# Side-chain variation in a minibinder against contactin-associated protein-like 4

The starting design is a helical minibinder of 86 residues, directed at the F5/8 type C domain of human contactin-associated protein-like 4. Its position on that domain cannot be predicted with confidence.

Target sequence: CDDPLVSALPQASFSSSSELSSSHGPGFARLNRRDGAGGWSPLVSNKYQWLQIDLGERMEVTAVATQGGYGSSNWVTSYLLMFSDSGWNWKQYRQEDSIWGFSGNANADSVVYYRLQPSIKARFLRFIPLEWNPKGRIGMRIEVFGC

Starting binder sequence: MEEKKKKIRKILEKMLEYLEEKKKEGKNLTKEEIEEDLMEYIEEIDKISKRYGRIIFFLLRYDYPEDENPIEKAMKLLEEVKEEVS

All structures are modelled, and every statement about binding is a prediction drawn from them rather than a measurement. Each variant is built on, and compared with, the current lead, meaning the best design up to that point.

## 1. E84M

E84M replaces a glutamate in binder helix 4, whose partners are undefined, with hydrophobic methionine. The prediction is reduced binding. This variant also lacks a reliable placement, so contacts cannot explain the decline. The starting design remains the current lead.

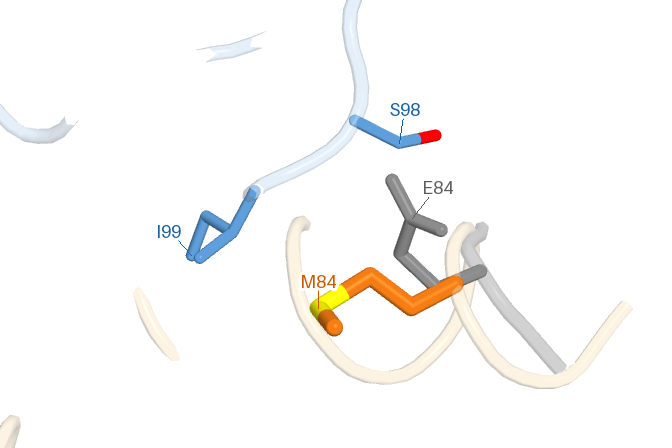
E84M near target Ser98 and Ile99, with the old binder superposed on the new pose, the old side chain gray, the new one orange and target residues blue. Dashes in these pictures mark polar contacts in a single prediction; only those that persist from model to model count as bonds in the text.

## 2. D46E and D63S

D46E lengthens an acidic side chain in helix 2, and D63S removes a charge from helix 3; neither aspartate has assignable contacts. Predicted affinity is greatly improved, and both mutations are carried forward.

The binder now takes a defined position, with Glu46 forming a salt bridge to target Lys47 and Ser63 making no persistent contact. The longer acid may reach the lysine more easily, while serine may avoid the cost of placing a charge near target Met82 and Trp90. Their contributions cannot be separated.

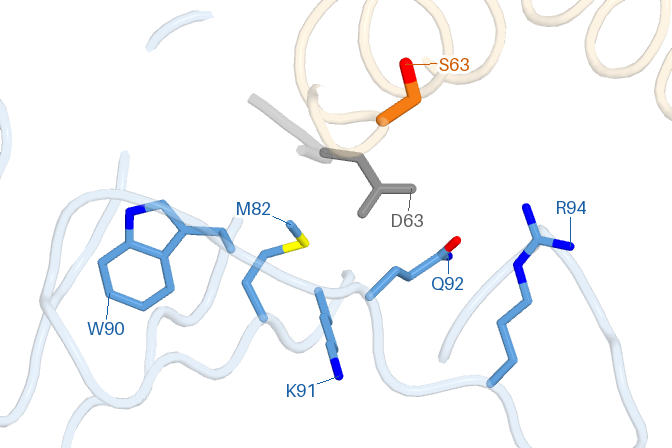
D63S with target Met82, Trp90, Lys91, Gln92 and Arg94.

## 3. R51E and F58A

In helix 3, R51E replaces an arginine that lies against target Trp100 and forms a salt bridge with Glu131. F58A removes a ring touching target Leu80, Met82, Gln92 and Ile128. Modelled binding improves, making this variant the current lead.

Binder Glu51 touches target Trp100 and Leu130 but sits near the like-charged Glu131, and Ala58 reaches only target Ile128. Binder Tyr62 gains a backbone-to-backbone hydrogen bond with target Trp90, while Leu59 and Val81 meet target Gln92 and Ile99, respectively. Removing the ring may let the helix settle enough to outweigh the charge repulsion, although this pair alone cannot establish that.

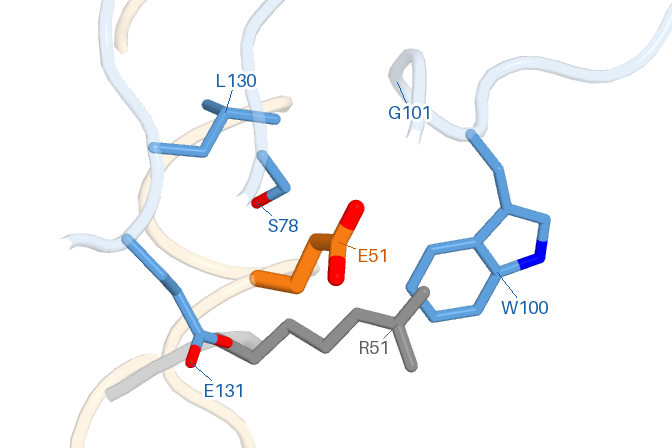
R51E with target Ser78, Trp100, Gly101, Leu130 and Glu131.

## 4. F57V

F57V shrinks a helix 3 residue resting against target Lys47 and Tyr48. On this prediction, binding would be much weaker, and Phe57 stays.

Val57 keeps both partners, but the surrounding interface shifts. Binder Arg54 loses target Trp132, and Glu51 and Ile55 lose target Leu130, while new contacts form at target Leu80, Trp88 and Asn89. Valine probably covers the lysine and tyrosine less fully than a broad ring, and its β-branching is less suited to a helix.

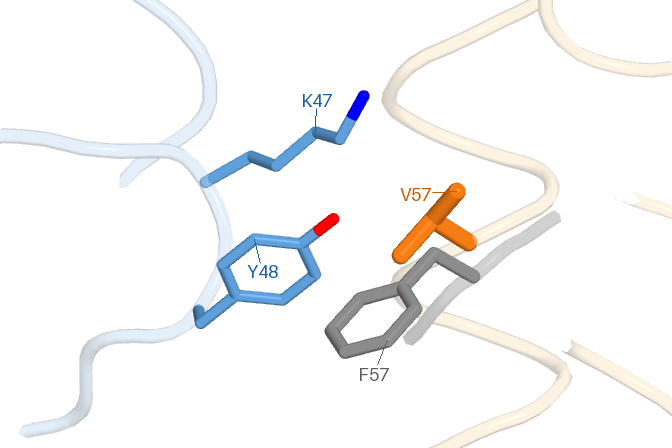
F57V with target Lys47 and Tyr48.

## 5. R54E and E84H

R54E reverses the charge of a helix 3 arginine that contacts target Lys47, Leu130 and Trp132 and hydrogen-bonds to the Leu130 backbone. E84H replaces a helix 4 glutamate touching target Ile99. The pair is predicted to yield a far looser binder and is not retained.

No reliable binding mode remains. Loss of the arginine is a plausible cause, since glutamate is shorter and cannot donate its hydrogen bond, but the histidine may contribute.

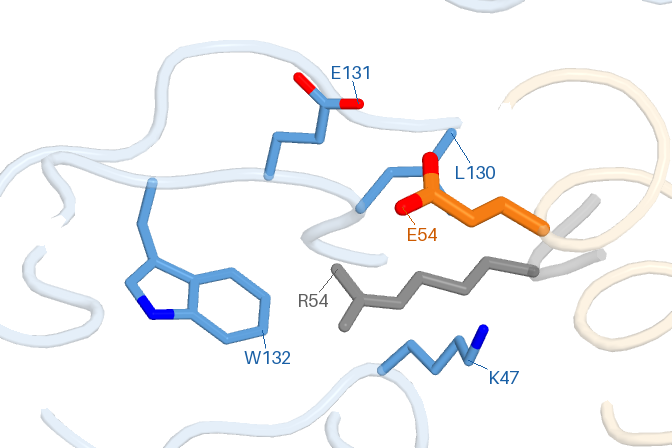
R54E with target Lys47, Leu130, Glu131 and Trp132.

## 6. E51R

E51R restores arginine in helix 3, where glutamate touches target Trp100 and Leu130 close to Glu131. The prediction is enhanced binding, and the variant becomes the current lead.

Arg51 lies against target Ser78, Trp100 and Glu131 and hydrogen-bonds to the backbones of Trp100 and Gly101. Binder Glu84 gains hydrogen bonds to target Ser98 and the Ile99 backbone, and binder Pro65 meets target Asn89. Relief of charge repulsion and the added hydrogen bonds probably explain the gain. Because this design differs from variant 2 only by F58A, the alanine can now be credited with a predicted benefit of its own.

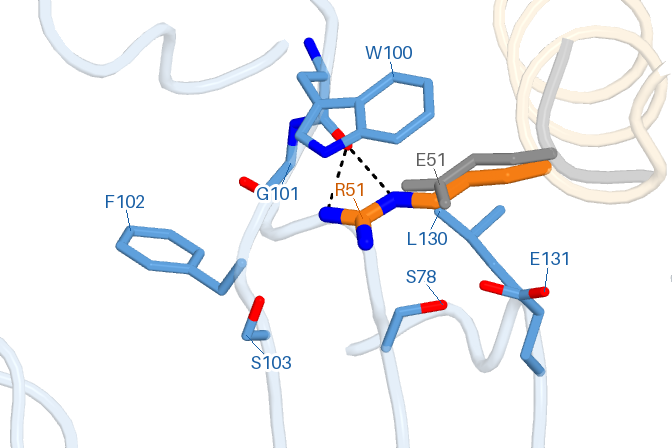
E51R with target Ser78, Trp100, Gly101 and Glu131.

## 7. R51K and S63G

Within helix 3, R51K replaces the arginine bonded to the backbone of target Trp100 and Gly101, and S63G removes a side chain that only grazes target Met82 and Trp90. Predicted affinity is compromised, so neither mutation is kept.

Lys51 still touches target Trp100 and Glu131 but lacks the backbone hydrogen bonds. Binder Tyr52 and Ile55 also lose target Ile99. Positive charge alone may be insufficient here, though glycine could also destabilize the helix.

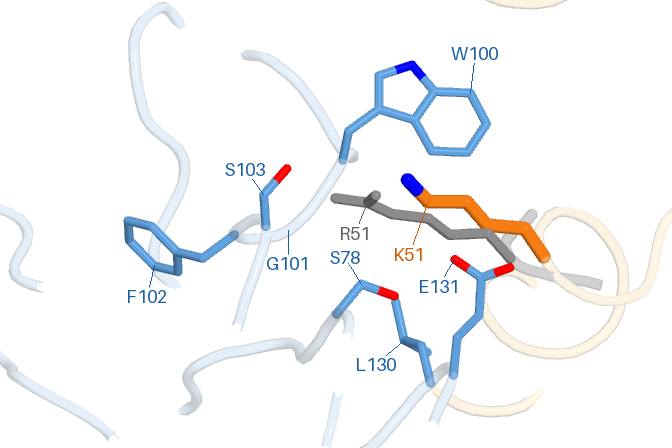
R51K with target Ser78, Trp100, Gly101 and Glu131.

## 8. R51H and R54V

R51H and R54V replace the helix 3 arginines that bond to the target backbone, the first at Trp100 and Gly101, the second at Leu130. Modelled binding deteriorates sharply, and the current lead stands.

The binder can no longer be placed confidently. Histidine probably lacks the necessary reach, and the valine side chain cannot form hydrogen bonds, but the loss cannot be apportioned between them.

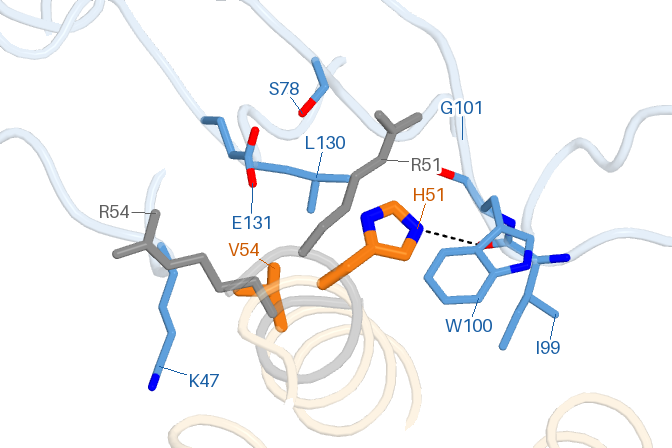
R51H and R54V with target Lys47, Trp100, Gly101, Leu130 and Glu131.

## 9. Y62I

Y62I replaces a helix 3 tyrosine that contacts target Met82, Trp90 and Ile128 and shares a backbone hydrogen bond with Trp90. On this prediction, binding would be about the same, and Tyr62 is retained.

Ile62 keeps target Met82 and Trp90 but loses Ile128 and the hydrogen bond. Meanwhile, binder Ser63 bonds to the backbone of target Trp88, and binder Leu59 reaches target Met82. These gains may offset the losses.

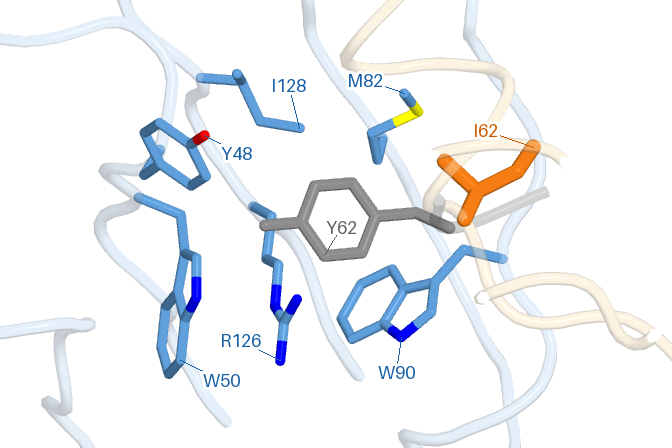
Y62I with target Tyr48, Met82, Trp90 and Ile128.

## 10. P65T and E84F

P65T changes a loop proline touching target Asn89, while E84F replaces the helix 4 glutamate hydrogen-bonded to target Ser98 and the Ile99 backbone. Together they are expected to yield a looser binder, and both are dropped.

Thr65 keeps its target neighbour. Phe84 spreads across target Arg94, Ser98, Ile99 and Trp100 without hydrogen bonding, and binder Arg51 loses its packing against target Ser78, Trp100 and Glu131. That disturbance may outweigh the added hydrophobic contact, and either mutation could cause it.

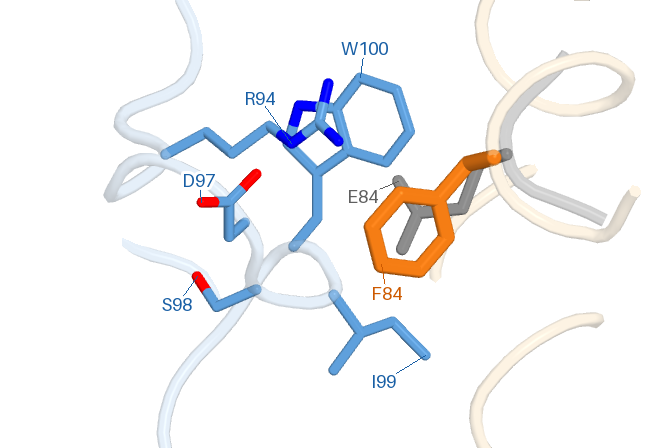
E84F with target Arg94, Asp97, Ser98, Ile99 and Trp100.

## 11. S63Y and L77W

S63Y enlarges a helix 3 residue at the fringe of target Met82 and Trp90, and L77W enlarges a helix 4 residue just within reach of target Arg94. The prediction is reduced binding, leaving the current lead unchanged.

Tyr63 rests on target Trp90 and Lys91, and Trp77 on target Arg94. However, binder Glu46, Tyr52 and Ala58 lose their packing against target Lys47, Ile99 and Ile128, respectively. The added bulk may tilt the binder away from these partners.

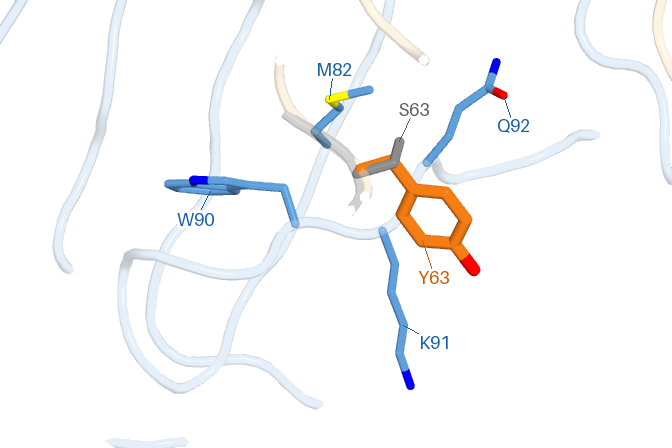
S63Y with target Met82, Trp90, Lys91 and Gln92.

## 12. E46Y and R51T

E46Y replaces the helix 2 glutamate paired with target Lys47, and R51T shortens the helix 3 arginine engaging target Ser78, Trp100, Gly101 and Glu131. Predicted affinity is severely compromised, and the variant is set aside.

Its position on the target is uncertain. Tyrosine cannot supply the salt bridge, and threonine is probably too short to reach the target backbone, so either or both may be responsible.

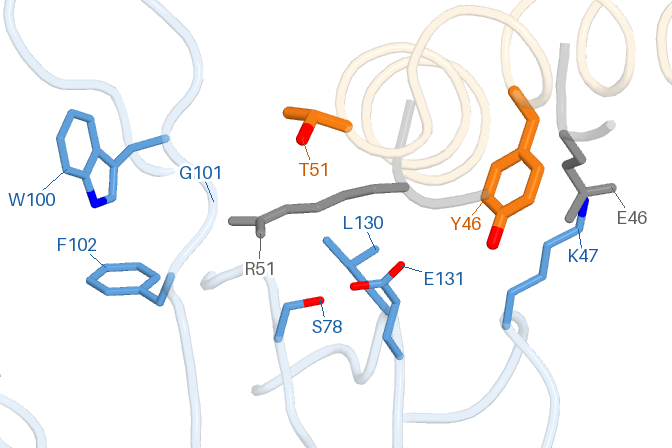
R51T and E46Y with target Lys47, Ser78, Trp100, Gly101 and Glu131.

## 13. Y52I and E84W

Y52I removes a helix 3 ring lying on target Ile99 and Trp100, while E84W replaces the helix 4 glutamate bonded to target Ser98 and Ile99. Modelled binding remains comparable, and the current lead is kept.

Ile52 has no stable partner, and binder Arg51 loses target Ser78 and Trp100. However, Trp84 covers target Ile99 and Trp100, and binder Val81 also reaches that tryptophan. Helix 4 may thus supply the hydrophobic cover that helix 3 gives up.

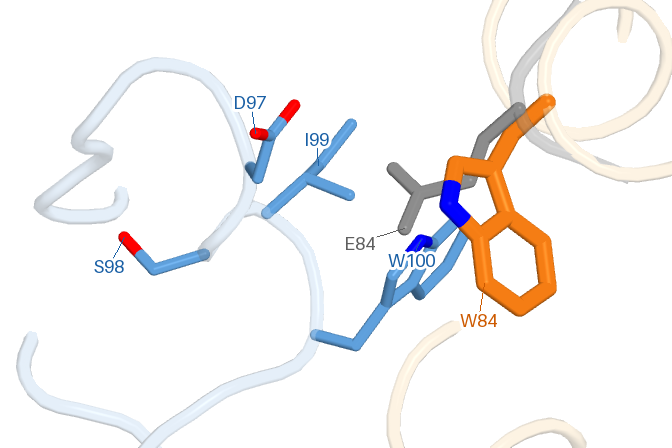
E84W with target Asp97, Ser98, Ile99 and Trp100.

## 14. I55K and E80D

I55K introduces a charge where helix 3 meets target Ile99, Trp100 and Leu130, and E80D shortens the helix 4 acid paired with target Arg94. On this prediction, binding would be weaker, so neither is adopted.

Asp80 preserves the salt bridge and touches target Ile99. Lys55 contacts target Leu80 and Ile99, bonding to the latter's backbone, but gives up Trp100 and Leu130. Binder Arg51 also loses its hydrogen bond to target Trp100. A charge in this hydrophobic patch seems the likelier liability, although it is not tested alone.

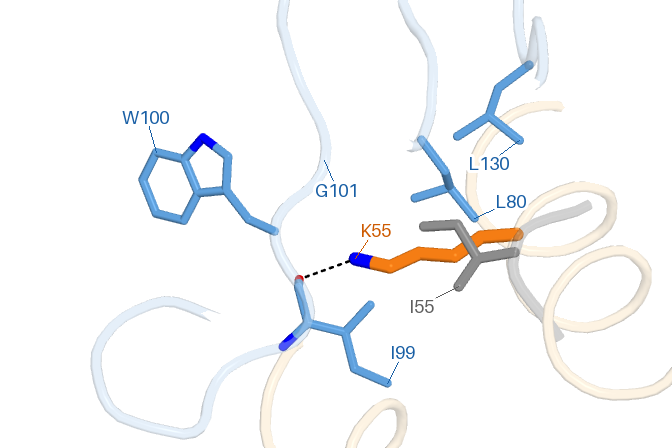
I55K with target Leu80, Ile99, Trp100, Gly101 and Leu130.

## 15. R54K

R54K conserves the charge of the helix 3 arginine spanning target Lys47, Leu130 and Trp132. It is predicted to yield a much looser binder, and Arg54 stays.

Lys54 retains target Leu130, including the backbone hydrogen bond, and Trp132, but loses Lys47. Binder Arg51 loses its bonds to the backbone of target Trp100 and Gly101. The longer reach and flat guanidinium group of arginine may therefore help position the whole helix.

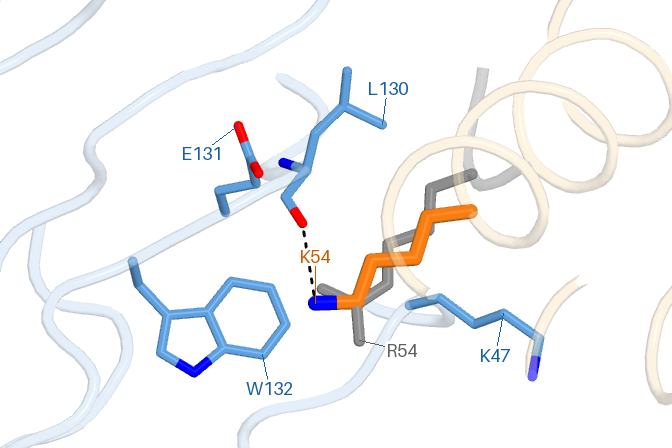
R54K with target Lys47, Leu130, Glu131 and Trp132.

## The resulting design and the target's preferences

The best design is variant 6, which carries D46E, F58A and D63S. It has a confidently modelled interface and is predicted to bind far better than the starting design.

Final binder sequence: MEEKKKKIRKILEKMLEYLEEKKKEGKNLTKEEIEEDLMEYIEEIEKISKRYGRIIFALLRYSYPEDENPIEKAMKLLEEVKEEVS

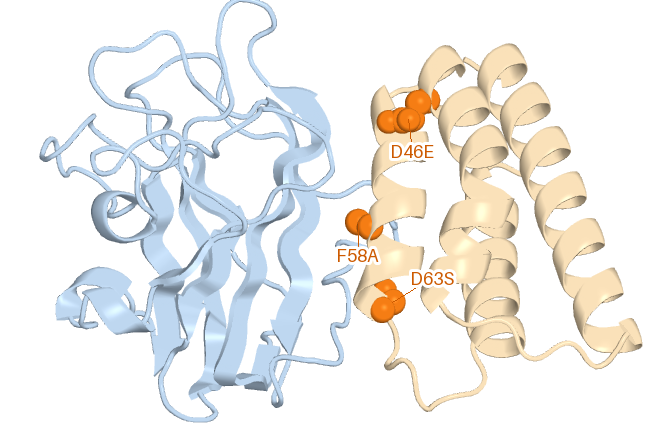
The final complex, with the target pale blue, the binder pale orange and side chains that differ from the start as orange spheres.

The predictions favor an interface carried by binder helix 3, with arginines at positions 51 and 54 bonding to the target backbone and an aromatic ring at 57 against target Lys47 and Tyr48. They favor a small residue at 58, facing target Ile128, and probably a hydrophobic one at 55. Position 62 accepts either tyrosine or isoleucine.

Around this helix, the favored design pairs acids at 46 and 80 with target Lys47 and Arg94 and keeps a small, neutral serine at 63, although none is tested in isolation. Binder Tyr52, Val81 and Glu84 engage the target loop from Ser98 to Trp100, where tryptophan at 84 combined with isoleucine at 52 is a comparable alternative.

The predictions argue most clearly against lysine at 54, valine at 57, glutamate at 51 and phenylalanine at 58. Paired mutations also caution against a charge at 55 and added bulk at 63 and 77, where new local contacts come with losses elsewhere in the interface.